# Side-chain changes in a minibinder for Pseudomonas acyl carrier protein

The target is acyl carrier protein from Pseudomonas.

Target sequence: MLTQTCPTFSAGELSRWLATRIADYVNLPLDAIEPDVPLSEYGLDSVYALTLVGEVGTHLGMAVDPTVIWDFPTLRTLAQALASNAGSC

Starting binder: SARMRRRIRALAERYRAEYARAQTETEAIMLYVVVVLLEAYLDEEEGDRLLSEAIERVRRHIRAARRAGDRRRERRARRNLDALRDQREERRRQ

Structure prediction before any mutation:
């Protein structure tokens, strides 16, 4: 049985990548981005959050529901949700 | 910034193309909301009107989901409504 090969990213890898992008978006050092702080507290408004998710879709090479940010508003939960989505290719 | 505005414009164009190809009403409404949030951000003159139109359309969608007993769809639509309202309020403060 042949399985479709998809890019797989761990939640840890996605978390690191996301943190880098978020830090760039909000002009903070990377180590200021904490995994359990709601992203809105860094000033990441809805439009920037949607832009972040769009860039994740490009990075992963897959369609990503852009509204996941509203269900998973911290770095940890967003990374976990995206890692689960990528794994279920 | 001009760089961020270019990113937002490119994303809006991408989601508008996806919206044109949407296969279900649920997908179409979600993509419509995303497109409106991005386009209203970019359009300082028409943004309030775009957001107000989207709010009314999402309210109709919420009523339809409630009539169908589709609680998951209703919950998602209410979050979409909140995002639209929040952006309109923020815009009006500026």
């Amino acid at each position: 049985m042949l399985t479709q090969t998809c890019p797989t990213f761990s939640a840890g890898e996605l978390s690191r990548w996301l943190a880098t992008r978020i830090a760039d978006y909000v002009n903070l050092p990377l180590d200021a981005i904490e995994p359990d702080v709601p992203l809105s507290e860094y000033g990441l408004d809805s439009v920037y959050a949607l832009t972040l998710v769009g860039e994740v879709g490009t990075h992963l090479g897959m369609a990503v529901d852009p509204t996941v940010i509203w269900d998973f508003p911290t770095l940890r939960t967003l990374a976990q949700a995206l890692a689960s989505n990528a794994g279920s290719c | 910034s001009a760089r961020m505005r270019r990113r937002i414009r490119a994303l809006a164009e991408r989601y508008r193309a996806e919206y044109a190809r949407a296969q279900t009403e649920t997908e179409a409404i979600m993509l419509y909301v995303v497109v409106v949030l991005l386009e209203a951000y970019l359009d300082e003159e028409e943004g309030d009107r775009l957001l107000s139109e989207a709010i009314e359309r999402v309210r109709r969608h919420i009523r339809a989901a409630r009539r169908a007993g589709d609680r998951r769809r209703e919950r998602r639509a209410r979050r979409n409504l909140d995002a639209l309202r929040d952006q309109r309020e923020e815009r009006r403060r500026q």

All structures here are predicted, and every effect on binding is computed from them rather than measured.

## Step 1: V34->K

V34, in binder helix 2, rests against target L50 and P66. The predicted effect of lysine here is impaired binding. The variant cannot be placed reliably on the target, plausibly because a long, charged side chain is costly to bury between nonpolar residues. The starting design remains the parent, the design on which the next change is made.

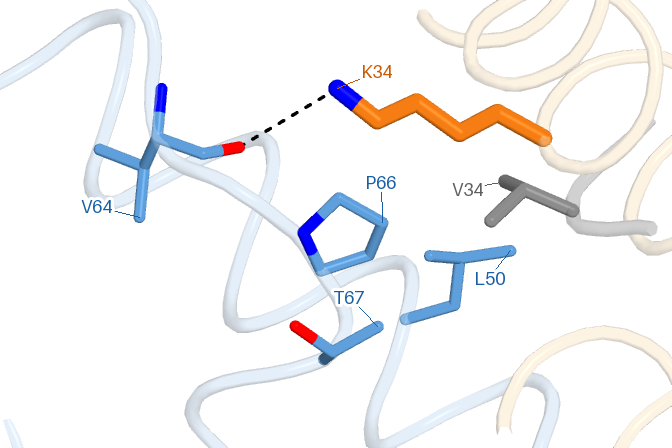
V34->K beside target L50, V64, P66 and T67, with the old side chain gray, the new one orange and target residues blue. Each close-up shows one of several predicted models, with close polar atoms joined by dashes; the text counts only contacts that most of the models share.

## Step 2: L11->F/R14->K/L38->N

In binder helix 1, L11 touches target T51 and G54, while R14 hydrogen-bonds to target T58 and the G54 backbone. Binder L38, in helix 2, meets target L50. Carrying all three changes, the design probably binds more weakly than the parent, which is kept. No dependable model of the complex emerges. Added bulk, lost hydrogen bonds or buried polarity could each be responsible.

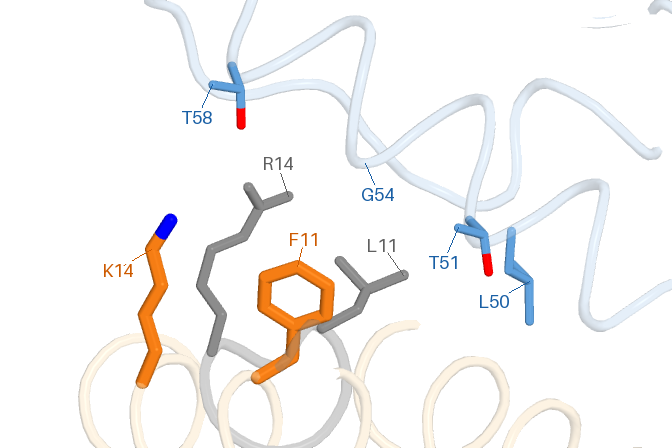
L11->F/R14->K laid onto the parent's pose, with target L50, T51, G54 and T58.

## Step 3: Q87->E

Q87, in binder helix 4, only grazes target V47. With glutamate in its place, predicted affinity increases, and the variant becomes the parent. Binder E87 is just as peripheral. Elsewhere, binder R7 gains a salt bridge to target D24, and binder R76 loses its hydrogen bond to target T67. The local contacts do not explain the gain.

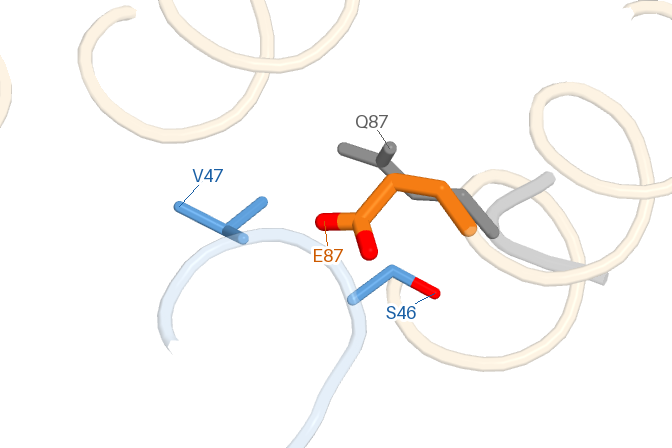
Q87->E with target S46 and V47.

## Step 4: E90->R

E90, further along binder helix 4, has no lasting contact with the target. In the arginine variant, the modelled interaction is weakened, so E90 stays. The arginine lies against target D45, an apparently complementary partner, but forms no salt bridge. Why it does worse is unclear.

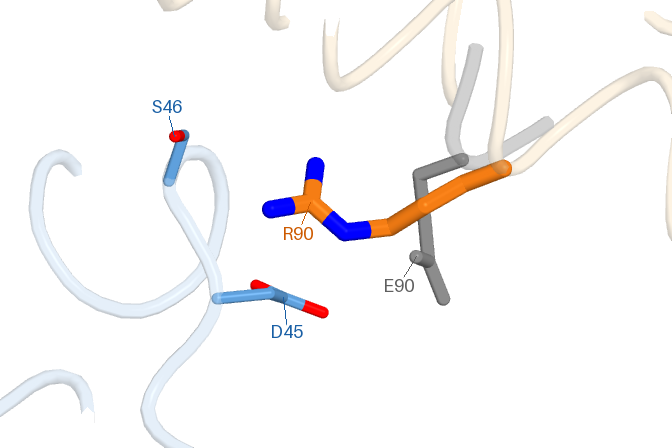
E90->R near target D45 and S46.

## Step 5: E87->F

Binder E87, at the fringe of target V47, is exchanged for an aromatic ring. Interaction with the target is expected to be disfavoured, and the parent stands. The binding arrangement becomes uncertain. Since phenylalanine and glutamine both trail glutamate, this edge position may prefer a negative charge despite its nonpolar neighbour.

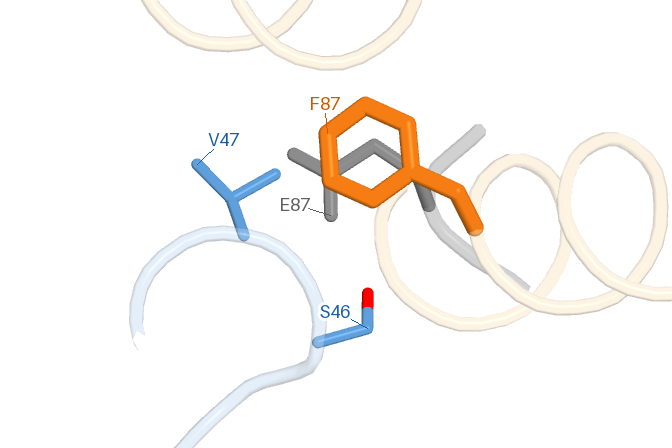
E87->F with target S46 and V47.

## Step 6: R7->E/M30->D/L37->I

R7, in binder helix 1, forms salt bridges with target D24 and E55 but lies near the positive target R21. In helix 2, binder M30 touches target P66 and T67, and binder L37 touches target L50 and W70. The three changes together are a probable improvement, and all pass into the new parent.

Binder E7 gives up both bridges and sits near the like charge of target E55. Binder D30 retains contact with target T67, and I37 with target W70. Binder V34 now reaches that tryptophan too, while binder L11 trades target G54 for L50. The gain may reflect resettled packing, but no single change can take the credit.

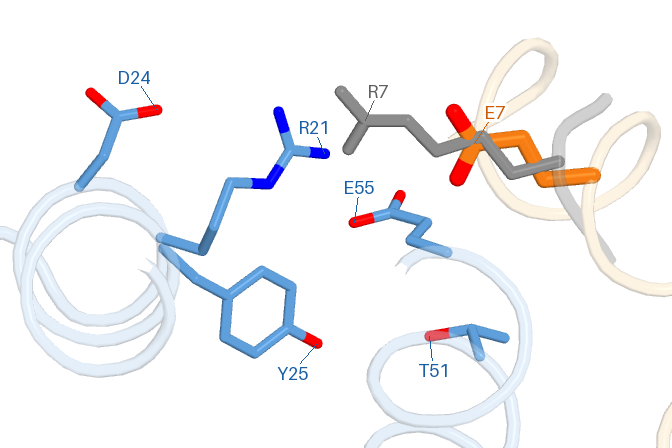
R7->E among target R21, D24, Y25, T51 and E55.

## Step 7: E90->R

Binder E90 still lacks a steady partner in the new parent. Carrying arginine there, the design is probably a weaker binder, and the change is dropped. The arginine again meets target D45 without a salt bridge. The same result in two backgrounds suggests a preference at this position, though the contacts do not reveal its source.

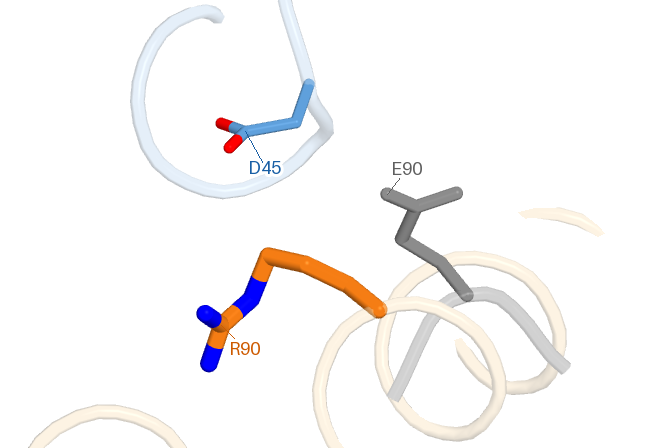
E90->R beside target D45.

## Step 8: Y15->A

Y15, in binder helix 1, leans on target P66. After truncation to alanine, predicted affinity falls sharply relative to the parent, so tyrosine is retained. Alanine has no stable contact with the target. Aromatic rings pair well with proline rings, and a methyl group is probably too short to substitute.

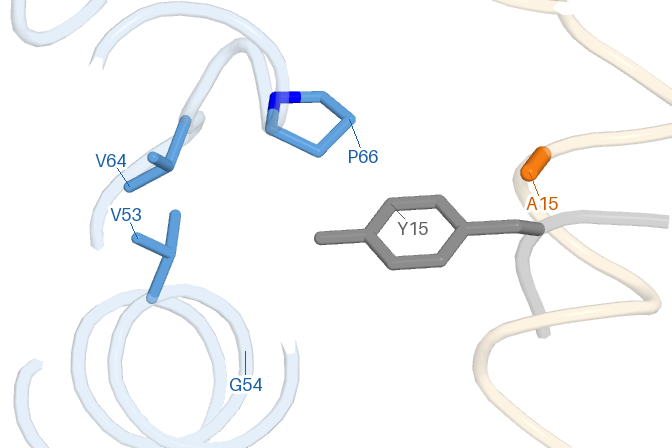
Y15->A with target V53, G54, V64 and P66.

## Step 9: R14->G

Binder R14 donates hydrogen bonds to target T58 and the G54 backbone. In the glycine variant, the computed interaction is weakened, and R14 stays. Both bonds vanish, as does the contact between binder V34 and target W70. Glycine may also loosen helix 1 by making its backbone more flexible.

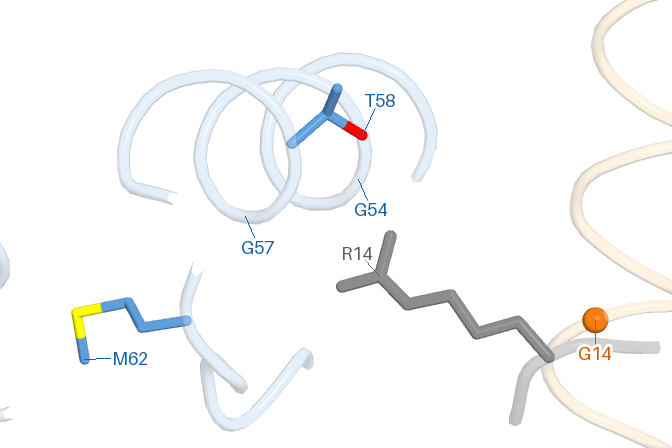
R14->G with target G54, G57, T58 and M62.

## Step 10: D30->Q

Binder D30 sits against target T67. With the longer, neutral glutamine, interaction is predicted to be strongly disfavoured, so aspartate is kept. Glutamine hydrogen-bonds to target D65 instead, while binder V34 loses target W70 and binder R79 loses its packing against target D71. The new bond apparently does not repay the disturbed fit around it.

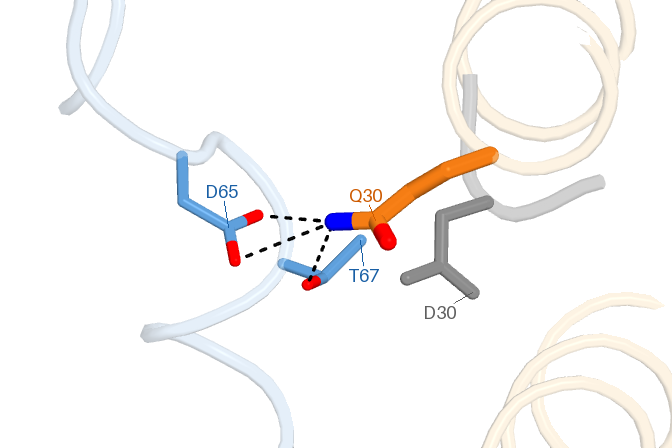
D30->Q near target D65 and T67.

## Step 11: N80->R

N80, in binder helix 4, makes no persistent target contact. Arginine here gives a large predicted improvement, and this variant becomes the parent.

Binder R80 hydrogen-bonds to target T67, lies against target W70 and forms a salt bridge with target D71. Binder R79 leaves the tryptophan as binder V33 joins it. Arginine probably suits the site because it has the reach that asparagine lacks, and its flat, positive end can engage a hydrogen-bond acceptor, an aromatic ring and a carboxylate together.

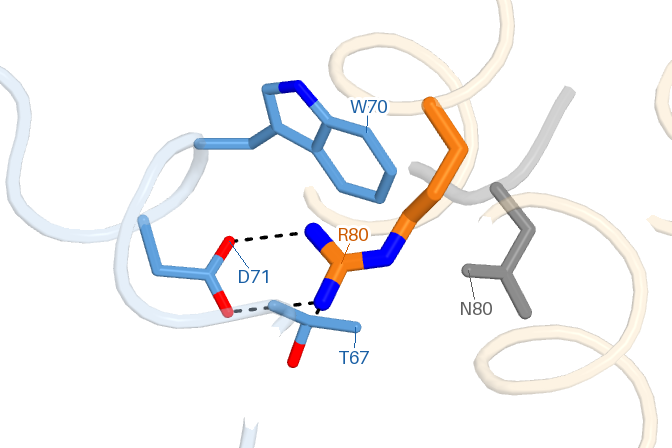
N80->R with target T67, W70 and D71.

## Step 12: I37->K

Binder I37 now touches target S46 and W70. Carrying lysine there, the design is probably a much weaker binder than the parent, which is retained. Lysine hydrogen-bonds to target S46 and runs along target L50 and W70. One hydrogen bond is unlikely to offset the cost of stripping water from a charge in these largely nonpolar surroundings.

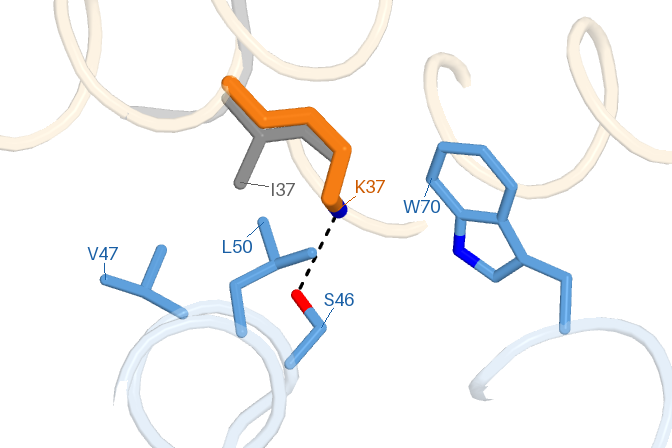
I37->K among target S46, V47, L50 and W70.

## Step 13: L11->I

Binder L11 rests on target T51. After the switch to its isomer, predicted affinity drops steeply, and leucine stays. Isoleucine keeps target T51 and adds G54, so the contacts offer no clear explanation. Branching next to the backbone may suit the helix or its packing less well.

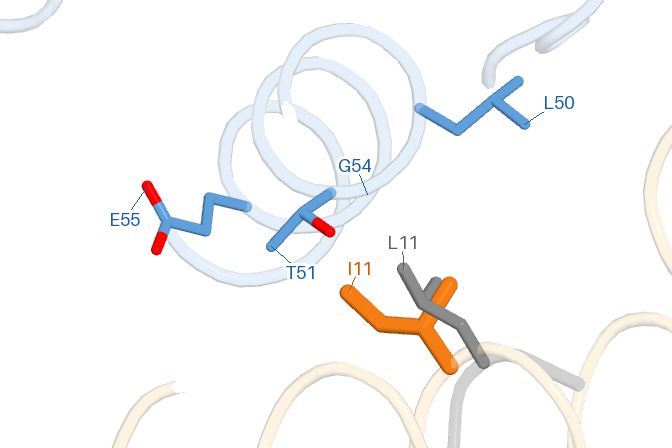
L11->I with target L50, T51, G54 and E55.

## Step 14: V34->S

Binder V34 nestles among target L50, P66 and W70. In the serine variant, the modelled interaction is greatly weakened, and valine is kept. Serine still touches target L50 and P66 but no longer reaches W70. Together with the lysine of step 1, this suggests that the site needs a nonpolar side chain that fills it.

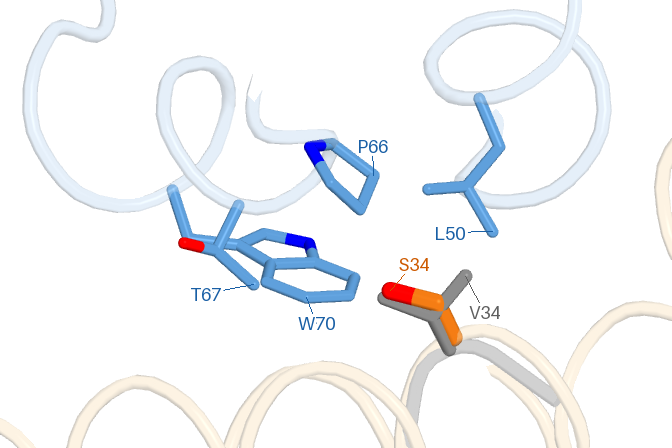
V34->S among target L50, P66, T67 and W70.

## Step 15: E7->R/V34->S/A83->F

Binder E7 lies near target E55, binder V34 contacts target L50, P66 and W70, and A83, in binder helix 4, touches target W70. Under the triple change, interaction is expected to be heavily disfavoured, and the parent is unchanged.

Arginine restores the salt bridge to target E55, along with the proximity to target R21. Phenylalanine stays on target W70, while serine holds only target L50. Serine alone is damaging in step 14 and could account for the loss, leaving the effects of the other two changes unresolved.

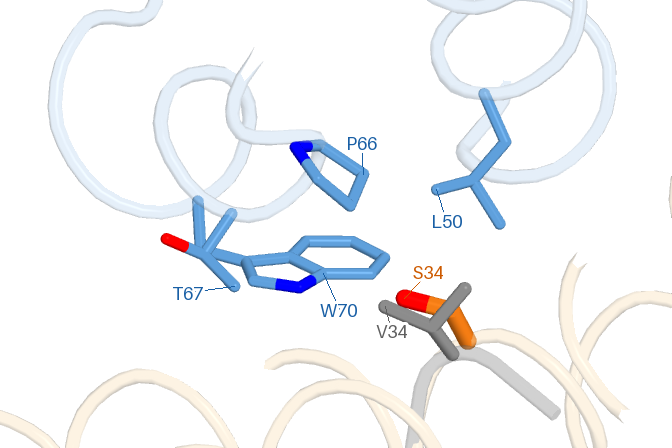
V34->S in the triple variant, with target L50, P66, T67 and W70.

## Step 16: L38->H

Binder L38 lies against target L50. Histidine here brings a large predicted impairment and is not adopted. It touches target V47 as well as L50, but its polar ring probably matches these aliphatic side chains less well than leucine does.

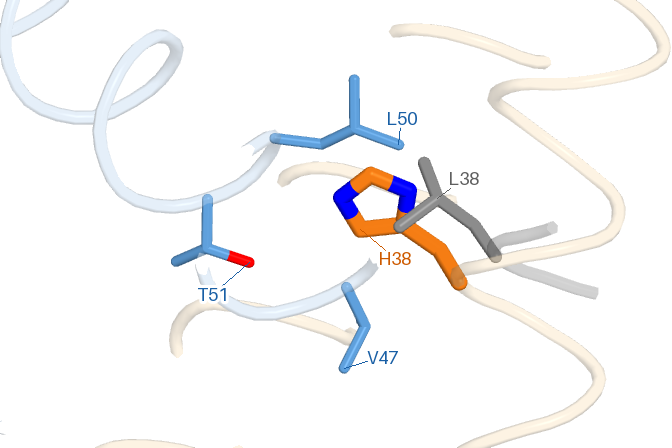
L38->H with target V47, L50 and T51.

## The final design

The best design is that of step 11, which is predicted to bind far better than the start and carries R7->E/M30->D/L37->I/N80->R/Q87->E.

Final binder: SARMRREIRALAERYRAEYARAQTETEAIDLYVVVVILEAYLDEEEGDRLLSEAIERVRRHIRAARRAGDRRRERRARRRLDALRDEREERRRQ

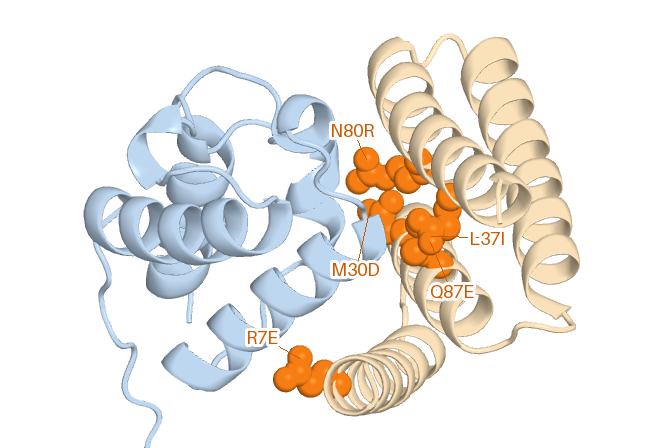
The whole final complex, with the target pale blue, the binder pale orange and side chains that differ from the start as orange spheres.

## What this target wants from a binder

The predictions favour a nonpolar core over target L50, P66 and W70, supplied by binder V34, I37 and L38. Beside it, they favour an aromatic ring at binder position 15 against target P66, and leucine at 11 against target T51. Arginine is preferred to glycine at binder position 14, although its hydrogen bonds do not persist in the final model.

Around the core, the clearest predicted gain comes from a long, positive side chain at binder position 80, spanning target T67, W70 and D71. On the binder, aspartate is preferred to glutamine at 30, and glutamate to the alternatives tried at 87 and 90.

The predictions argue against putting charged or polar groups in the core, truncating binder Y15 or R14, and treating leucine and isoleucine as interchangeable. They also caution against valuing an added contact for its own sake: new hydrogen bonds from binder positions 30 and 37 both accompany large predicted losses.